# A nanobody against a Clostridiales cysteine hydrolase

Our target was a cysteine hydrolase from a Clostridiales bacterium: MPKTAMLVVDMQNALILEHPYDEKRLIKTISQMEKICRDKGIEVIFIRHEDNTLVPGENGFEIYSQVAPKNGEMIINKKYNSAFRKTGLHEYLKEQGVERLIITGMQTDFCVDATIKVAFELGYDVIVPRGGHTTFDNRYLSGEELYHYYSYEIWNHRYAQVMSVDHIEEIL

We began with this nanobody: QVQLQESGGGLVQPGGSLRLSCAASGSDFSESAFGWYRQPPGKQREWVATINSKGRTIYADSVKGRFAISRDNAKNTVYLQMNDLKPEDTAVYYCNADPGDGSSWGQGTQVTVSS

Co-folded model of the target and the binder:
């Protein structure tokens, strides 16, 4: 079985409290995956984005309490869309022999998309839990349309395997 | 519920070294991850390094290879060893527990790198 880690991308208060598409399903899905991973000894790694509005020391920067790190789990901060860019994440994962990533969080069309595609190009097997990512409406598409488009037209069978939480639990 | 006190800052020439300390009080030091952050003059606070409860470390790209974060669970203390200091490292340095309550930051410790 490939050694696996879970990434929880940018589940920060400032974003969640703006009510992205289906945020209740997102929080439930990520919470369920975190528990499954923790119960199986799979590391859960948290990514926080820093920018002009997401500033360390402010409440909006911190990870939403219902999906927050436990027991001193690793937190990595980033300034670019991909969780890999200038963060040391790849080196951290390689040192531990990680070959497969479960990627969750927000935003579907920004940080999650960039992180999935870089992970794929770096040679990781990528799993995306159904309901495990979201985004906001933009001027072209709704958050719902973006969720489905990226999940099933862009990622699935091209960069990642999009799977139910129950199926993921069976193969871990 | 970890209370944190930073110390060890000072004035140093470029290329010099400093060791910062973060004394923690509270019941769950060994169960927590810790981060070092800094606020350069006129800029917002930015992340520097993290150490998890198992002692694994990760660094911001700007300090990788020059700084080393460590912990001493017996002394409830987190350290930041800063080597090959540069003028752009000038900042107030803060430590914080992760997950903390997001707002329990100490006063920090000033590091000034100047010739």
């Amino acid at each position: 079985m490939p050694k696996t880690a879970m990434l929880v991308v940018d589940m920060q208060n400032a974003l969640i409290l703006e009510h992205p598409y289906d945020e209740k399903r997102l929080i439930k899905t990520i919470s369920q995956m975190e528990k499954i991973c923790r119960d199986k000894g799979i590391e859960v790694i948290f990514i926080r984005h820093e920018d002009n509005t997401l500033v360390p020391g402010e409440n909006g920067f911190e990870i939403y309490s219902q999906v927050a790190p436990k027991n001193g789990e690793m937190i990595i901060n980033k300034k670019y869309n991909s969780a890999f860019r200038k963060t040391g994440l790849h080196e951290y994962l390689k040192e531990q022999g990680v070959e497969r990533l479960i990627i969750t969080g927000m935003q579907t069309d920004f940080c999650v998309d960039a992180t999935i595609k870089v992970a794929f190009e770096l040679g990781y097997d990528v799993i995306v839990p159904r309901g495990g990512h979201t985004t906001f409406d933009n001027r072209y598409l709704s958050g719902e349309e973006l969720y489905h488009y990226y999940s099933y037209e862009i990622w699935n069978h091209r960069y990642a395997q999009v799977m139910s939480v129950d199926h993921i639990e069976e193969i871990l | 519920q970890v209370q944190l006190q930073e110390s060890g800052g000072g004035l140093v020439q470029p290329g010099g070294s400093l060791r910062l300390s973060c004394a923690a009080s509270g019941s769950d030091f060994s169960e927590s991850a810790f981060g070092w952050y800094r606020q350069p003059p006129g800029k917002q606070r930015e992340w520097v390094a993290t150490i998890n409860s198992k002692g694994r470390t990760i660094y911001a790209d700007s300090v990788k290879g020059r700084f080393a974060i460590s912990r001493d669970n017996a002394k409830n203390t987190v350290y930041l060893q800063m080597n090959d200091l540069k003028p752009e490292d000038t900042a107030v340095y803060y430590c914080n527990a992760d997950p903390g309550d997001g707002s329990s930051w100490g006063q920090g410790t000033q590091v000034t790198v100047s010739s």

The site took in the target's strand from M74 to N77, neighbouring R48, several loops and a helix bearing Y92 and Q96. The nanobody met it with its three CDR loops and its framework. Numbering runs sequentially along each chain, without an antibody scheme. All structures and binding outcomes here were computed, and none was measured.

## 1. E31L

With E31L, in CDR1, predicted binding was far weaker than for the starting design, our initial running best. E31 had made a backbone-to-backbone hydrogen bond with the target's G72, and the mutant had no reliable docked structure. Leucine can make that same bond, so the contacts left the loss unexplained.

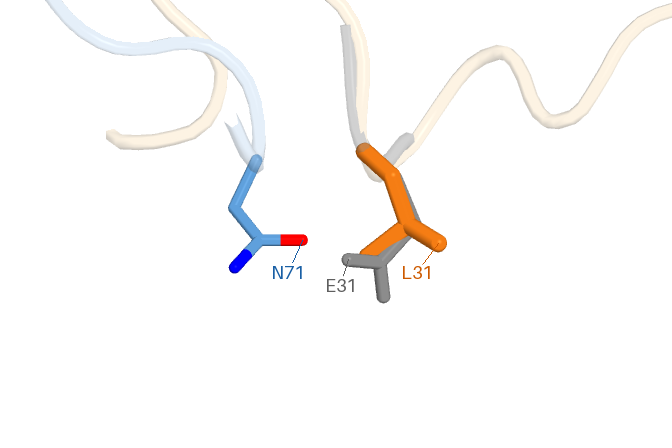
E31L is overlaid on the earlier pose near target N71, with the old side chain gray, the new one orange and target residues blue. Throughout, dashed lines are the polar contacts of just the one model drawn; a bond that most other predictions lack is treated as absent in the text.

## 2. D28T+P99E

The calculation favored D28T+P99E, which became the running best. Position 28, in CDR1, had no lasting target contact either way. In CDR3, P99 had rested against the target's P69, which the glutamate only grazed. Elsewhere, binder Y37 gained a hydrogen bond to target N77, and binder S103 to target E62. Removing proline may have let CDR3 settle differently, though this pair could not separate the mutations.

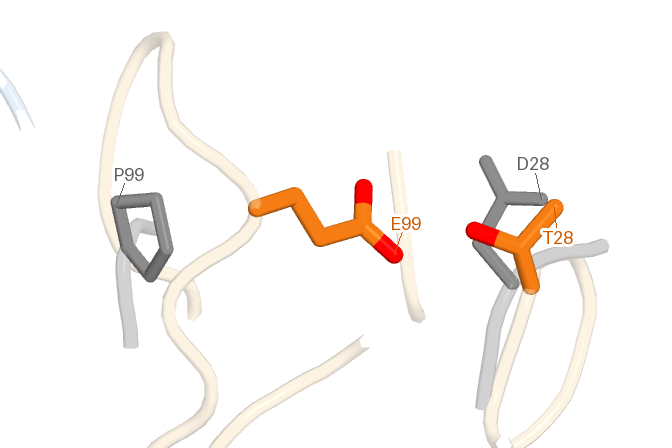
D28T+P99E is shown with the old binder overlaid on the new pose and no target residue close enough to draw.

## 3. S32Q+S53L

Predicted affinity fell sharply with S32Q+S53L, and we set it aside. In CDR1, S32 had brushed the target's G72. In CDR2, S53 had nestled against G72, hydrogen bonding to the backbone there and at N71. The mutant found no convincing pose. Larger side chains may have crowded this target loop, but either mutation could have been responsible.

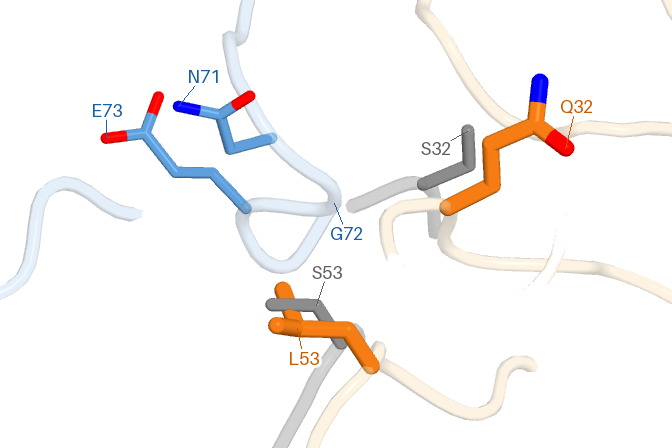
S32Q+S53L is shown beside target N71, G72 and E73.

## 4. R56P

R56P, in CDR2, was much less likely to bind, by the model, and was dropped. The arginine had lain along the target's helix at Y92 and Q96, hydrogen bonding to Q96. Proline offers neither that reach nor a donor, and it constrains the backbone, any of which might explain why no dependable pose emerged.

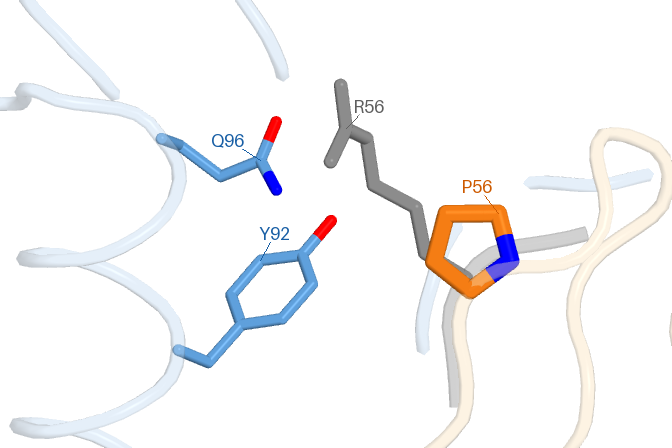
R56P is shown next to target Y92 and Q96.

## 5. D98Q

D98Q, in CDR3, was predicted to be beneficial, and it joined the running best. In the starting design, D98 had formed a salt bridge with the target's R48, but in the design we were now mutating, it sat near the negatively charged target E62. Glutamine kept the packing against target I75 while shedding the charge, which plausibly relieved repulsion.

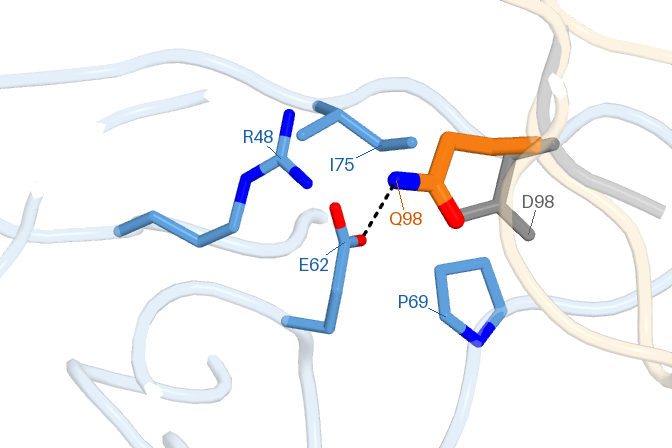
D98Q is shown among target R48, E62, P69 and I75.

## 6. N52F+G100P

The calculation strongly disfavored N52F+G100P, so the running best stood. In CDR2, N52 had leaned on the target's M74 and hydrogen bonded to Y92, while G100, in CDR3, had skimmed target P69. The mutant could not be placed with confidence. Phenylalanine adds bulk without the polar group, and proline stiffens a flexible position, so both were suspects.

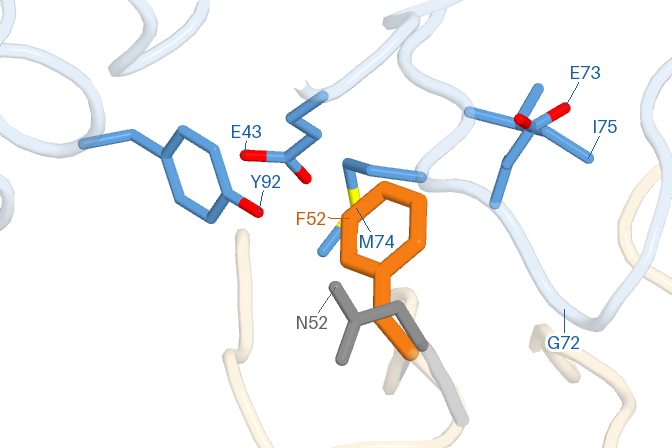
N52F is overlaid on the earlier pose near target G72, M74 and Y92.

## 7. D101S

Predicted binding was essentially unchanged by D101S, and we kept the aspartate. This CDR3 residue had lacked a consistent target contact. Serine rested against the target's S65, and binder Q98 gained a hydrogen bond to target R48. Notice that new contacts did not guarantee a better prediction.

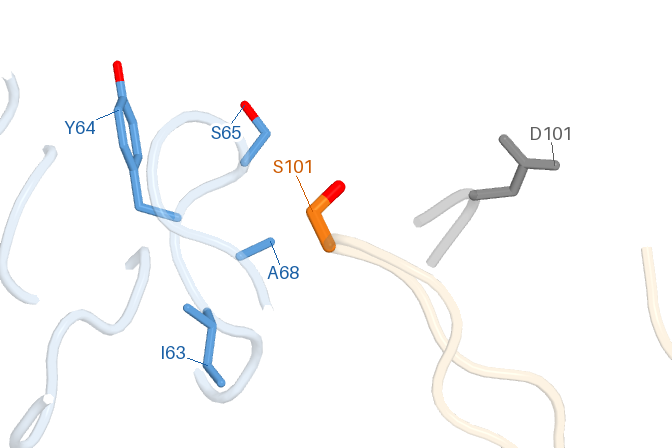
D101S is shown near target Y64, S65 and A68, with the old binder overlaid on the new pose.

## 8. A33Y+I58V

With A33Y+I58V, predicted affinity fell steeply, and neither mutation was kept. A33, in CDR1, had sat against the target's G72, while I58, in CDR2, had covered a largely hydrophobic patch of target M74, I76, G88 and Y92. No trustworthy pose remained. Tyrosine may have been too large, or valine too short; the pair could not tell us which.

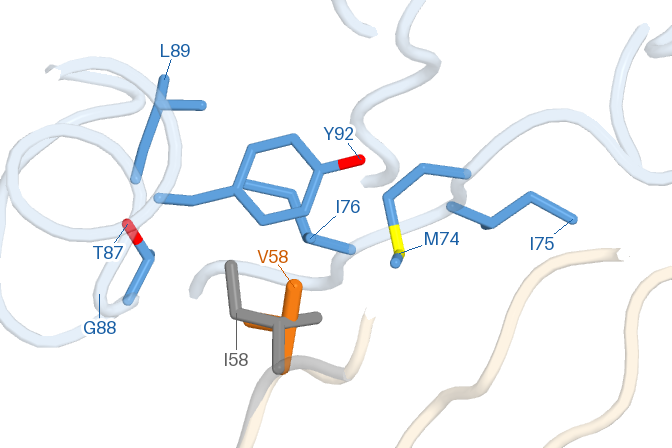
I58V is overlaid on the earlier pose among target M74, I76, G88 and Y92.

## 9. S32L

S32L was more likely to bind, by the model, and became the running best. Where serine had only brushed the target's G72, leucine packed against N71. Binder S53 shifted a hydrogen bond from the backbone of N71 to that of G72. The backbone of binder G100 now bonded to N71, and binder D61 made a backbone-to-backbone bond with target K86. The hydrophobic side chain seemed to seat the nanobody better against this loop.

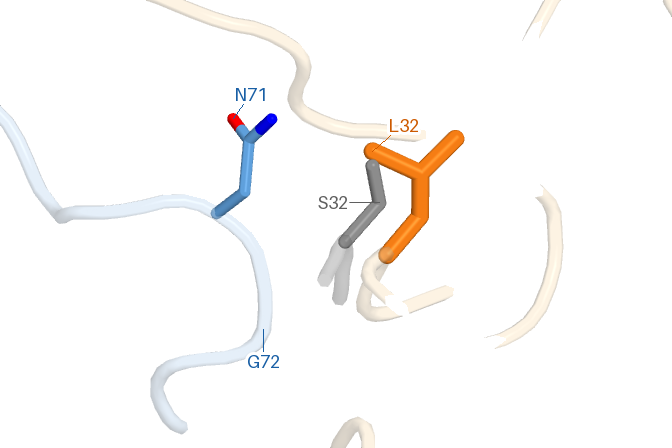
S32L is shown beside target N71 and G72.

## 10. E99P

E99P, restoring the original proline, was predicted to be strongly deleterious, so glutamate stayed. E99 had only grazed the target's N71, and proline grazed N71 and P69. However, binder S53 lost a hydrogen bond to the target's G72 backbone, and binder D101 lost the contact it had by then with target S65. This suggested that position 99 acted through loop shape, and that P99E had contributed to the earlier gain.

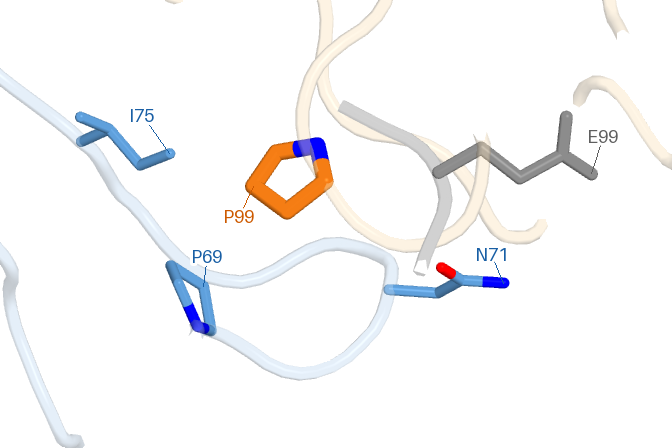
E99P is shown near target P69, N71 and I75.

## 11. L32G+S103Y

Predicted binding was much weaker for L32G+S103Y, which we discarded. Glycine gave up the leucine's packing on target N71 and scarcely reached G72, and the hydrogen bond changes that had accompanied S32L were reversed. In CDR3, tyrosine lay against target E62 without the serine's hydrogen bond. Either loss could have mattered.

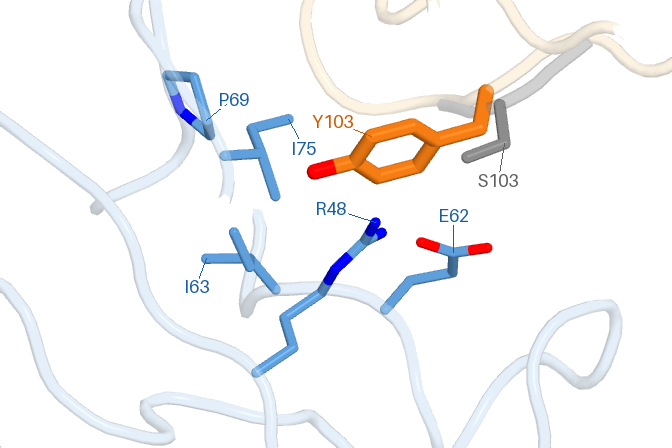
S103Y is shown among target R48, E62, P69 and I75.

## 12. S103K

The calculation disfavored S103K, and serine stayed. You might expect lysine to pair with the target's E62, but it merely rested there, without a salt bridge or the serine's hydrogen bond. Binder S53 also lost a bond to the target's G72 backbone. Taken with the tyrosine mutant, this suggested that a short hydrogen bond donor suited the spot.

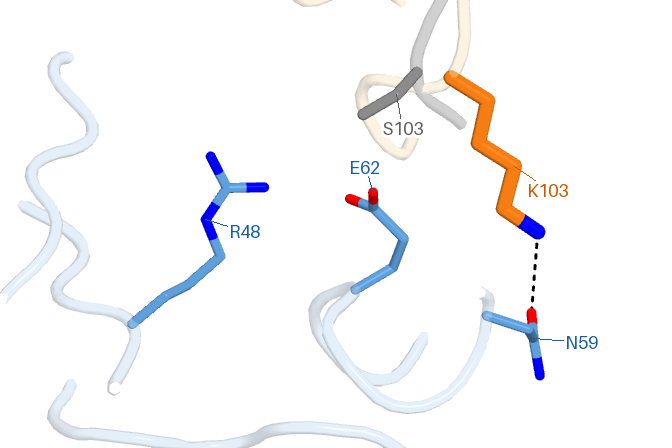
S103K is shown near target R48, N59 and E62.

## 13. R56Y+Q98Y

Predicted affinity fell with R56Y+Q98Y, leaving the running best in place. Y56 still lay against the target's Y92 and Q96 but lacked the hydrogen bond to Q96, and Y98 packed on target I75 as glutamine had. Binder S53 again lost a bond to the target's G72 backbone. The aromatic rings apparently did not make up for the missing polar contacts, though their separate effects were unknown.

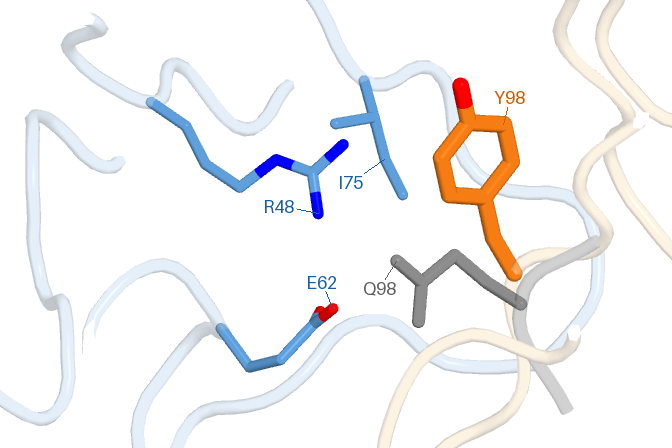
Q98Y is shown beside target R48, E62 and I75.

## 14. S53M

By the model, S53M was far less likely to bind, and it was not kept. Methionine preserved the backbone-to-backbone bond and the packing with target G72, but lost the serine's side-chain hydrogen bond to that residue. The cause could have been the missing hydroxyl or the added bulk.

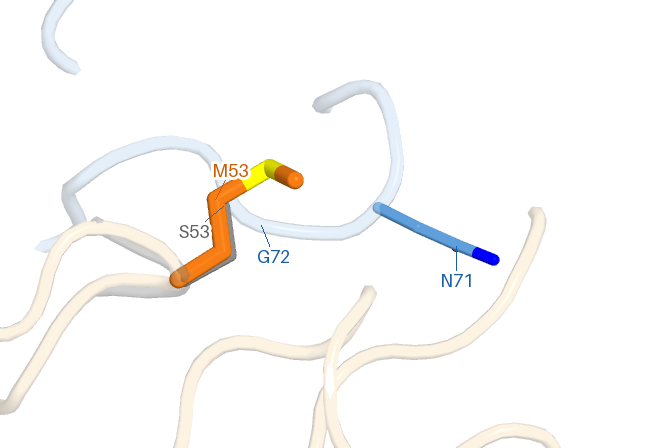
S53M is shown beside target N71 and G72.

## 15. S53G

S53G was predicted to be roughly neutral, and serine remained. Glycine kept only the backbone-to-backbone bond with target G72. The hydroxyl therefore seemed dispensable, pointing to bulk as the trouble with methionine, and perhaps with leucine earlier.

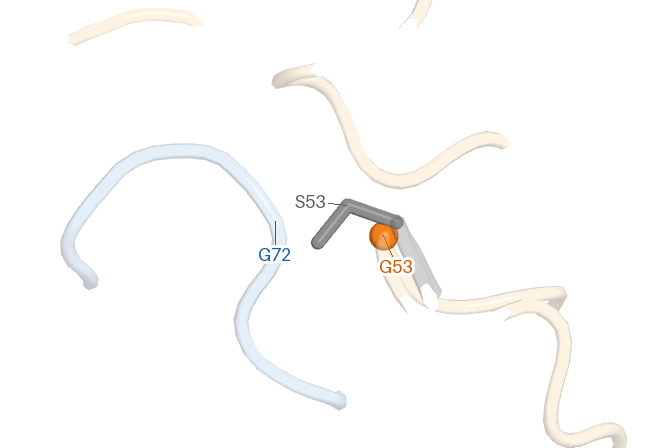
S53G is shown next to target G72.

## What the predictions favored

The overall best design carried D28T+S32L+D98Q+P99E. Its modelled interface was confident, and its predicted binding was far stronger than at the start.

Here is its sequence: QVQLQESGGGLVQPGGSLRLSCAASGSTFSELAFGWYRQPPGKQREWVATINSKGRTIYADSVKGRFAISRDNAKNTVYLQMNDLKPEDTAVYYCNAQEGDGSSWGQGTQVTVSS

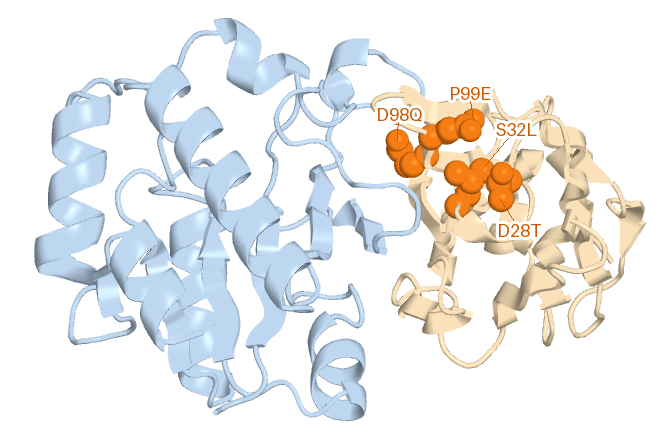
The final complex is shown with the target pale blue, the binder pale orange and side chains that differ from the start as orange spheres.

So what did this target want? At its N71 and G72 loop, the predictions favored leucine at binder position 32, a small serine or glycine at 53, and the original glutamate at 31. Along its strand and helix, they supported keeping binder R56, with its reach and hydrogen bond to Q96. Binder A33, N52 and I58 also carried the interface, although they were changed only in pairs.

Near the target's E62, the predictions favored neutral glutamine over aspartate at binder position 98 and a short, polar serine at 103, while 101 tolerated aspartate or serine. The framework supplied untested contacts, including binder Y37 with target R48 and N77, and salt bridges from binder E46 and K64 to target K79 and E91, respectively. The clearest things to avoid, by the model, were bulk at 53, leucine at 31, lysine at 103 and proline at 56 or 99.